# Designing a minibinder for a DUF2188 domain-containing protein

The target is a DUF2188 domain-containing protein from Luteibacter anthropi.

Target sequence: MSPIFIFYPEINGRSWRVLVSGGKKTEFAKEGQAVAFAMSSAETLKRRGRAVKVFKESLAGHWVQLPIPVSSTQLPLGG

Starting binder sequence: GKYRIIQDNKIYEKDKDGKYIFIYSNTSILDVEMSESDVEEIKNEPSKRVVLKGNDKKRESTYEVERID

Folding the sequences together gives this model.
């Protein structure tokens, strides 16, 4: 299991920080950049056969698991 | 190994006079399998004060990590 964490920025540091399992934190100015990096990293890990989960620290300080878009097309019949 | 991330959160909201008033507190728990180096990176997160710009709220949070396996 390879977790990815997205940390909410603190008052004096406006950077979103992303920790990919086994690495060091990477900083981003905007939430969207951090999420995109986390998802790109998750896709890379999944292609290498690793189970991955992305967790984001919410505004209120709760860890929320984000869904990871996958390339595999499993289209259930219209619902 | 398996670890528990324990985050204590205190939430404050600015009233009409500009004072922060305590609203509630909670403990956010995430149990996750991760490496010792990941634990160190999480422990290196400073105790965090967050101003919630959209709602004039302030969150004061601390992080702890415990091994659970």
């Amino acid at each position: 299991m390879s977790p990815i964490f997205i940390f909410y920025p603190e008052i004096n540091g406006r950077s979103w920080r992303v920790l990919v399992s086994g690495g060091k934190k990477t900083e981003f100015a905007k939430e969207g950049q951090a999420v995109a990096f986390a998802m790109s990293s998750a896709e890379t890990l999944k292609r290498r056969g690793r189970a991955v989960k992305v967790f984001k620290e919410s505004l209120a300080g709760h860890w929320v698991q984000l869904p990871i878009p996958v390339s595999s097309t499993q289209l259930p019949l219209g619902g | 190994g398996k670890y528990r991330i324990i985050q204590d959160n205190k939430i404050y909201e600015k009233d009409k006079d500009g004072k922060y008033i305590f609203i509630y507190s909670n403990t956010s728990i995430l149990d996750v399998e991760m490496s010792e180096s990941d634990v160190e990176e999480i422990k290196n997160e400073p105790s965090k004060r967050v101003v919630l710009k959209g709602n004039d709220k302030k969150r004061e949070s601390t992080y702890e990590v415990e091994r659970i396996d």

Every structure and outcome here comes from computer prediction, and none is measured.

## The binder's helix and its neighbours

Round 1 changes the binder's E to Q at position 33 and E to L at position 45. E33 grazes the target's M1 and P3, while E45 lies against its F7 and K25 and forms salt bridges with its R17 and K25. Can you order this pair without worrying about losing binding?

Result: Yes, predicted binding holds about steady, and the starting design stays. Q33 rests on the target's M1, and L45 keeps only the contact with F7. Leucine's greasy side chain, or the other mutation, may offset the lost salt bridges.

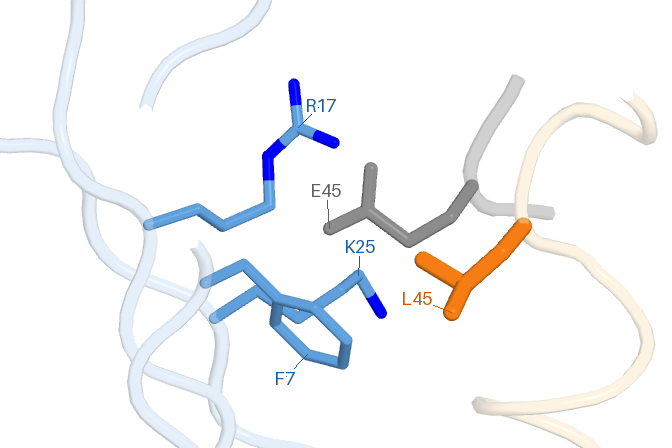
E to L at binder position 45 with target F7, R17 and K25, showing the old side chain in gray, the new one in orange and target residues in blue. Each close-up shows one of several predicted models, with close polar atoms joined by dashes; the text goes by what most predictions agree on, which may be fewer bonds.

Round 2 changes D to H at position 38, E to Y at position 41 and V to A at position 51. D38 hydrogen-bonds to the target's S21 and G22, E41 touches its L19, K24 and K25, and V51 meets its I11. What would you expect from these mutations?

Result: Expect roughly unchanged binding, so none is kept. H38 hydrogen-bonds to the target's backbone at P3 and V20 and touches P3, F5 and L19. Y41 covers target F7, L19 and K25, and A51 still reaches I11. The new contacts seem merely to replace the old.

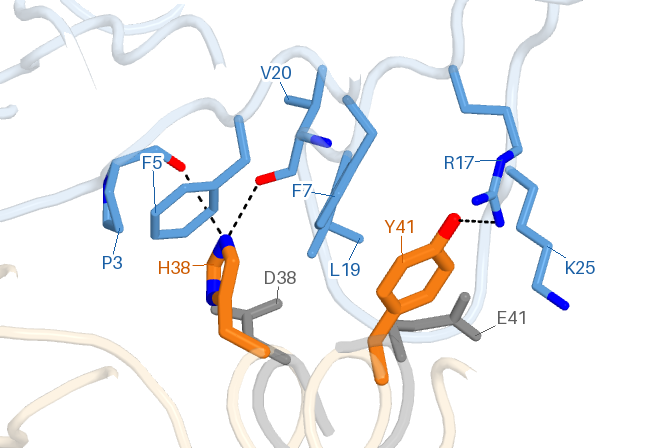
D to H at binder position 38 and E to Y at 41, with target P3, F5, F7, R17, L19, V20 and K25.

## The strands around the target's Y8, I11 and E57

Round 3 changes Q to K at position 7, K to V at position 48 and L to K at position 52. Q7 hydrogen-bonds to the target's E57, W63 and G61 backbone, and L52 leans on its L59. K48 bonds to the target's Y8 backbone, touches E10 and pairs with E57, but sits near the positive R17. What does this do to affinity?

Result: Nothing meaningful in the prediction, and the starting design remains. K7 forms a salt bridge with target E57 and keeps the G61 bond, so lysine may stand in for glutamine. V48 only brushes the target, and K52 makes no lasting contact.

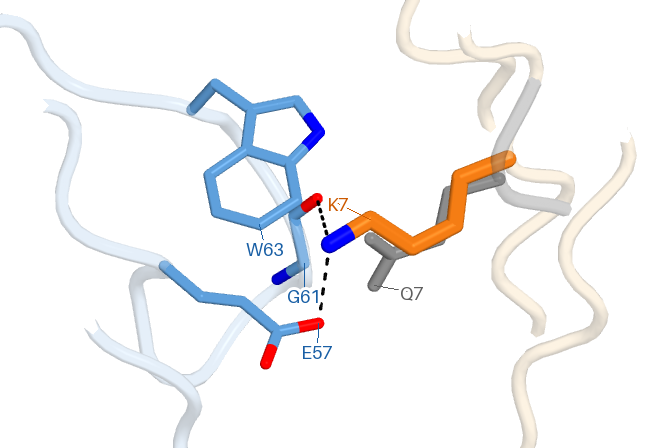
Q to K at binder position 7, with target E57, G61 and W63.

Round 4 changes K to L at position 58, where the binder's lysine has no lasting contact with the target. Does this variant hold on as well as before?

Result: Yes, and it is predicted to hold better, becoming the best design so far. L58 makes no lasting contact either, and binder S28 loses its bond to the target's G61 backbone. The contacts do not explain the gain, though leucine might steady the strand that carries binder R59.

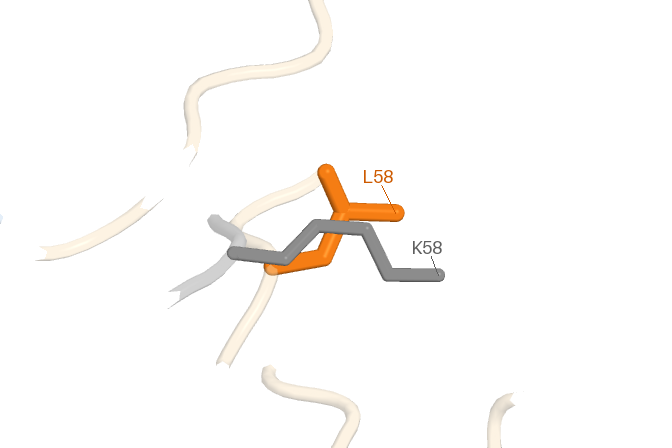
K to L at binder position 58, with no target residue close enough to be drawn.

Round 5 changes K to V at position 53, where the lysine is not in steady contact with the target. Should this mutation go into affinity maturation?

Result: It is optional, since predicted binding seems unaffected, and it is left out. Valine suits a strand, but V53 finds no steady partner on the target either.

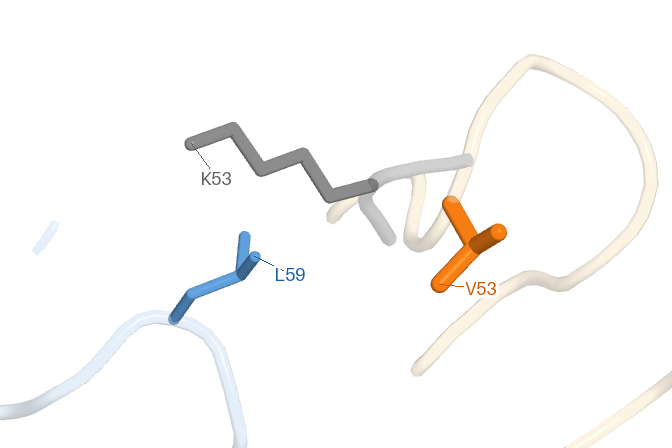
K to V at binder position 53, with target L59.

Round 6 changes K to V at position 48, this time alone. The lysine contacts the target's Y8, E10 and E57 and lies near its R17. Can you order this variant without fear of losing binding?

Result: Yes, binding is predicted to stay much the same, and the mutation is not adopted. V48 touches only target E10. Removing the repulsion from R17 may balance the loss of a salt bridge and a hydrogen bond.

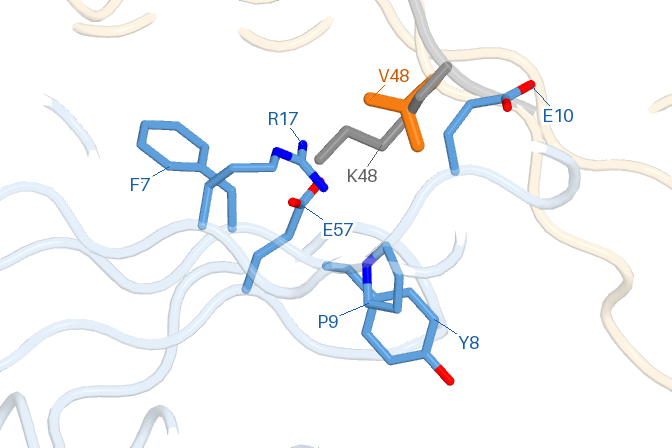
K to V at binder position 48, with target F7, Y8, P9, E10, R17 and E57.

Round 7 changes P to H at position 46 and K to W at position 48. P46 has no regular partner, and K48 again starts among the target's Y8, E10, R17 and E57. What would you expect against the target?

Result: Expect about the same binding, with neither mutation retained. H46 skims the target's E10 and R14, and W48 makes a backbone hydrogen bond with its I11. That bond needs no particular side chain, and position 48 appears tolerant of very different ones.

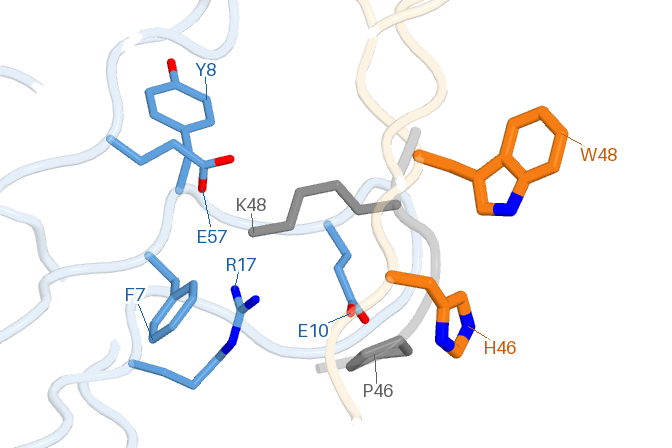
K to W at binder position 48 and P to H at 46, with target F7, Y8, E10, R17 and E57.

## The patch around the target's F7 and I11

Round 8 changes E to F at position 45. The glutamate rests on the target's F7 and forms salt bridges with its R17 and K25. What does this do to affinity?

Result: It lowers the predicted affinity and is dropped. F45 touches target F7 and K25 but forms no salt bridges, and binder E41 loses its backbone bond to K25. Leucine gives up the same bonds in round 1 without a net penalty, so their loss is probably only part of the story. The rigid ring may fit less well, or round 1's second mutation may mask a cost.

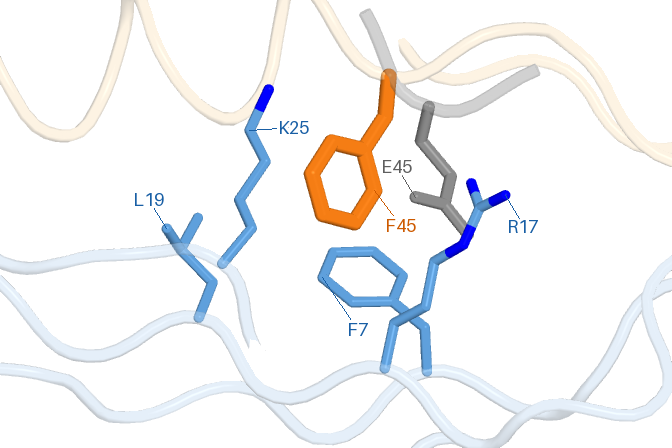
E to F at binder position 45, with target F7, R17, L19 and K25.

Round 9 changes V to I at position 51, K to V at position 53 and T to K at position 62. V51 touches the target's I11, while K53 and T62 have no steady partners. Does this variant hold on as well as before?

Result: Yes, the modelled hold is stronger, and all three mutations join the best design so far. I51 stays on target I11, V53 just reaches L59, and K62 makes no lasting contact. Extra hydrophobic bulk beside I11 may help. Valine at 53 does little alone in round 5, but no single mutation can be credited here.

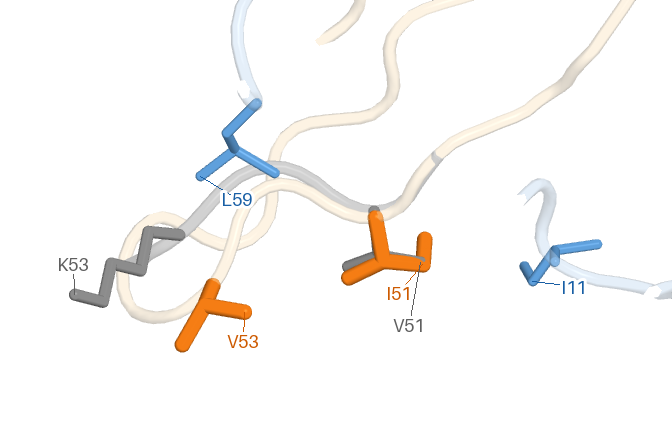
V to I at binder position 51 and K to V at 53, with target I11 and L59.

## The target's turn from E57 to G61

Round 10 changes R to Y at position 59. The arginine forms a salt bridge with the target's E57, hydrogen-bonds to its backbone at S58 and L59, and lies against A60 and G61. Should this go into affinity maturation?

Result: No, it seems to undermine predicted binding severely, and R59 stays. Y59 keeps only a contact with target A60. Tyrosine lacks arginine's positive charge and its several hydrogen-bond donors, which probably explains the fall.

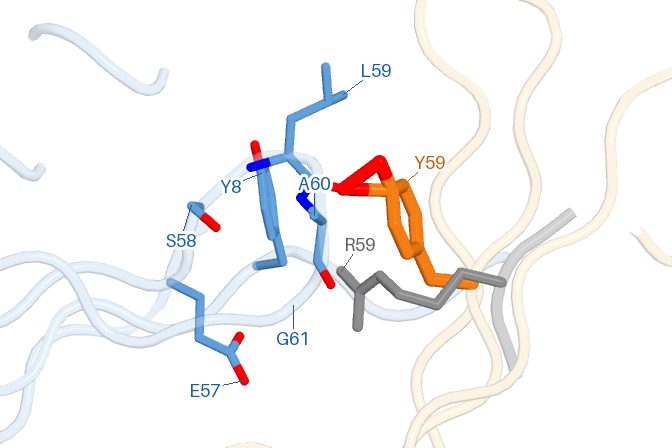
R to Y at binder position 59, with target Y8, E57, S58, L59, A60 and G61.

Round 11 changes Q to P at position 7. The glutamine touches the target's G61 and hydrogen-bonds to its backbone and to E57. Can you order this without worrying about binding?

Result: No, predicted binding drops sharply, and the mutation is discarded. P7 only rests against target W63. Unlike glutamine or the lysine of round 3, proline cannot donate hydrogen bonds, and it may also distort the binder's first strand.

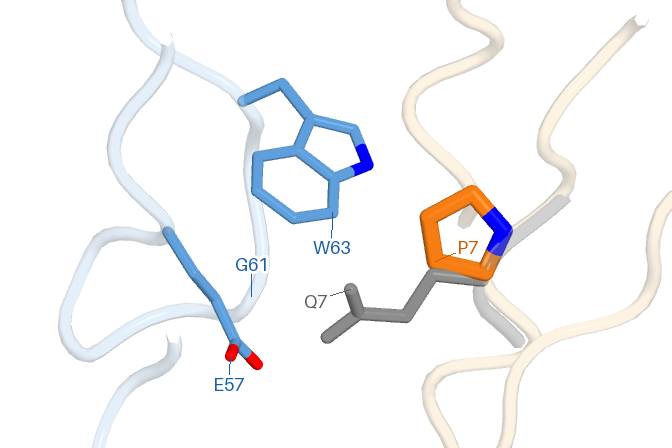
Q to P at binder position 7, with target E57, G61 and W63.

Round 12 changes R to N at position 59, replacing the arginine that engages the target from E57 to G61. What would you expect this time?

Result: Expect weaker binding, so arginine is retained. N59 keeps just the hydrogen bond to the target's L59 backbone. Short and uncharged, it forms no salt bridge with E57, but the surviving bond may be why it fares better than tyrosine.

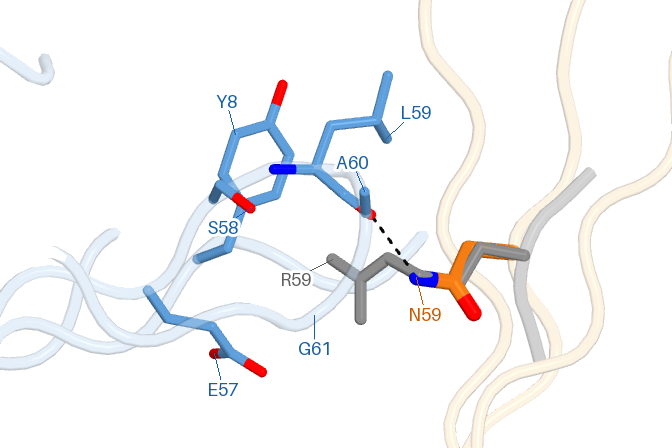
R to N at binder position 59, with target Y8, E57, S58, L59, A60 and G61.

## The target's hydrophobic face and its rim

Round 13 changes I to F at position 5, M to I at position 34 and D to Q at position 38. I5 and M34 both press on the target's F5, and D38 hydrogen-bonds to its S21 and G22. What does the combination do to affinity?

Result: It lowers predicted affinity greatly and is set aside. The binder's new F5 has no steady contact, I34 shifts to target P3, and Q38 keeps only the S21 bond. Binder V32 also leaves the target's P3 and F5. Uncovering the target's F5 is a likely cause, though the mutations are not tested separately.

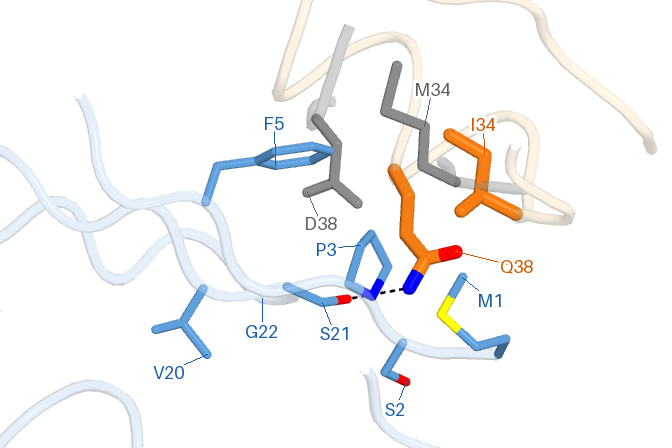
D to Q at binder position 38 and M to I at 34, with target M1, S2, P3, F5, V20, S21 and G22.

Round 14 changes R to K at position 59, where arginine bonds to the target's E57 and the backbone of S58 and L59. Does this variant hold on as well as before?

Result: No, it is predicted to hold less well and is not kept. K59 bonds to the target's L59 backbone and touches A60, but misses E57 and S58. Binder Q7 and N9 also lose their bonds to target G61. Charge alone seems insufficient, as arginine's broad, flat tip can reach several acceptors at once.

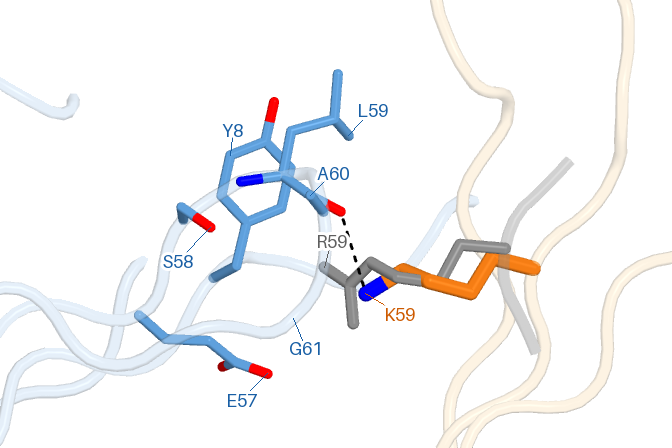
R to K at binder position 59, with target Y8, E57, S58, L59, A60 and G61.

Round 15 changes L to A at position 30, I to L at position 51 and R to K at position 59. L30 covers the target's F55 and W63, I51 touches its I11, and R59 engages E57 through G61. Should these go into affinity maturation?

Result: No, predicted binding suffers badly, and none is carried forward. A30 loses target F55, L51 still meets I11, and K59 again misses E57. The drop exceeds that of lysine alone, so the other mutations probably add to it, perhaps through a gap left by the small alanine.

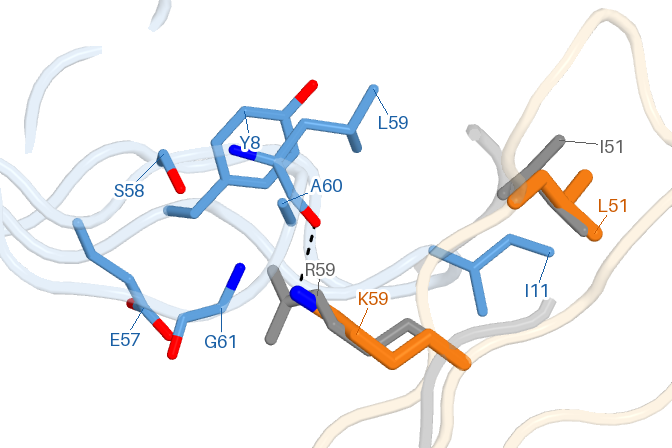
R to K at binder position 59 and I to L at 51, with target Y8, I11, E57, S58, L59, A60 and G61.

Round 16 changes N to K at position 44 and Y to M at position 63. N44 grazes the target's K25, while Y63 lies against its F7 and W63 and hydrogen-bonds to E57. Can you order this pair without worrying about losing binding?

Result: Yes, binding is predicted to improve, and both mutations are kept. M63 touches only target F7, and K44 sits near the like-charged K24, so neither offers an obvious gain. Elsewhere, binder Q7, N9 and N26 gain contacts with target W63, G61 and H62, respectively. Flexible methionine may let the interface settle, but the two effects cannot be separated.

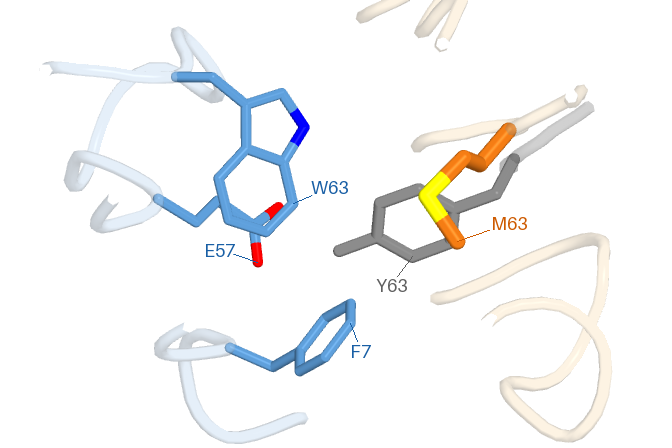
Y to M at binder position 63, with target F7, E57 and W63.

## What this target wants from a binder

The round 16 design is the best overall, with a confidently modelled interface and far better predicted binding than the start. It carries K44, I51, V53, L58, K62 and M63.

Final binder sequence: GKYRIIQDNKIYEKDKDGKYIFIYSNTSILDVEMSESDVEEIKKEPSKRVILVGNDKLRESKMEVERID

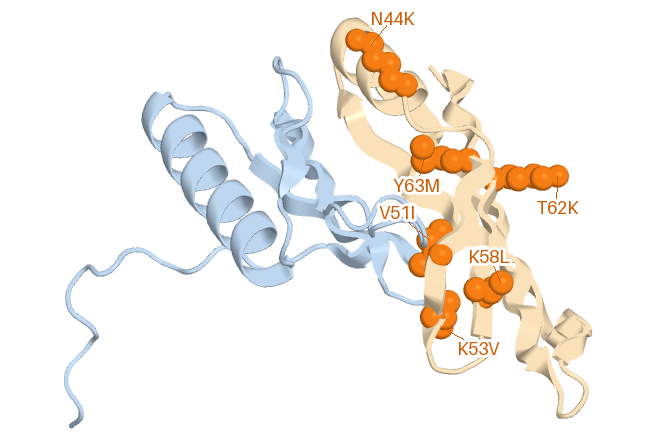
The whole final complex, with the target in pale blue, the binder in pale orange and the side chains that differ from the start as orange spheres.

The predictions most clearly favor arginine at binder position 59, bridging the target's E57 and the backbone beside it. Lysine, asparagine and tyrosine all fall short. Nearby, they favor a long hydrogen-bond donor such as glutamine at position 7, and strongly disfavor proline.

They also favor keeping the target's P3, F5, F7 and F55 covered with hydrophobic side chains, supplied by binder I5, L30, V32, M34, I42 and M63. Combinations that shrink L30, or reshape I5 and M34, do poorly. In the final model, binder residues 50 to 53 add hydrophobic contacts with target Y8, I11 and L59.

At the rim, binder D38 bonds to target S21 and G22, while the acidic E41 and E45 complement target K24, K25 and R17. These positions accept some replacements, as does position 48, but the predictions argue against phenylalanine at 45. They also favor leucine over lysine at 58, so a position without a steady target contact can still matter.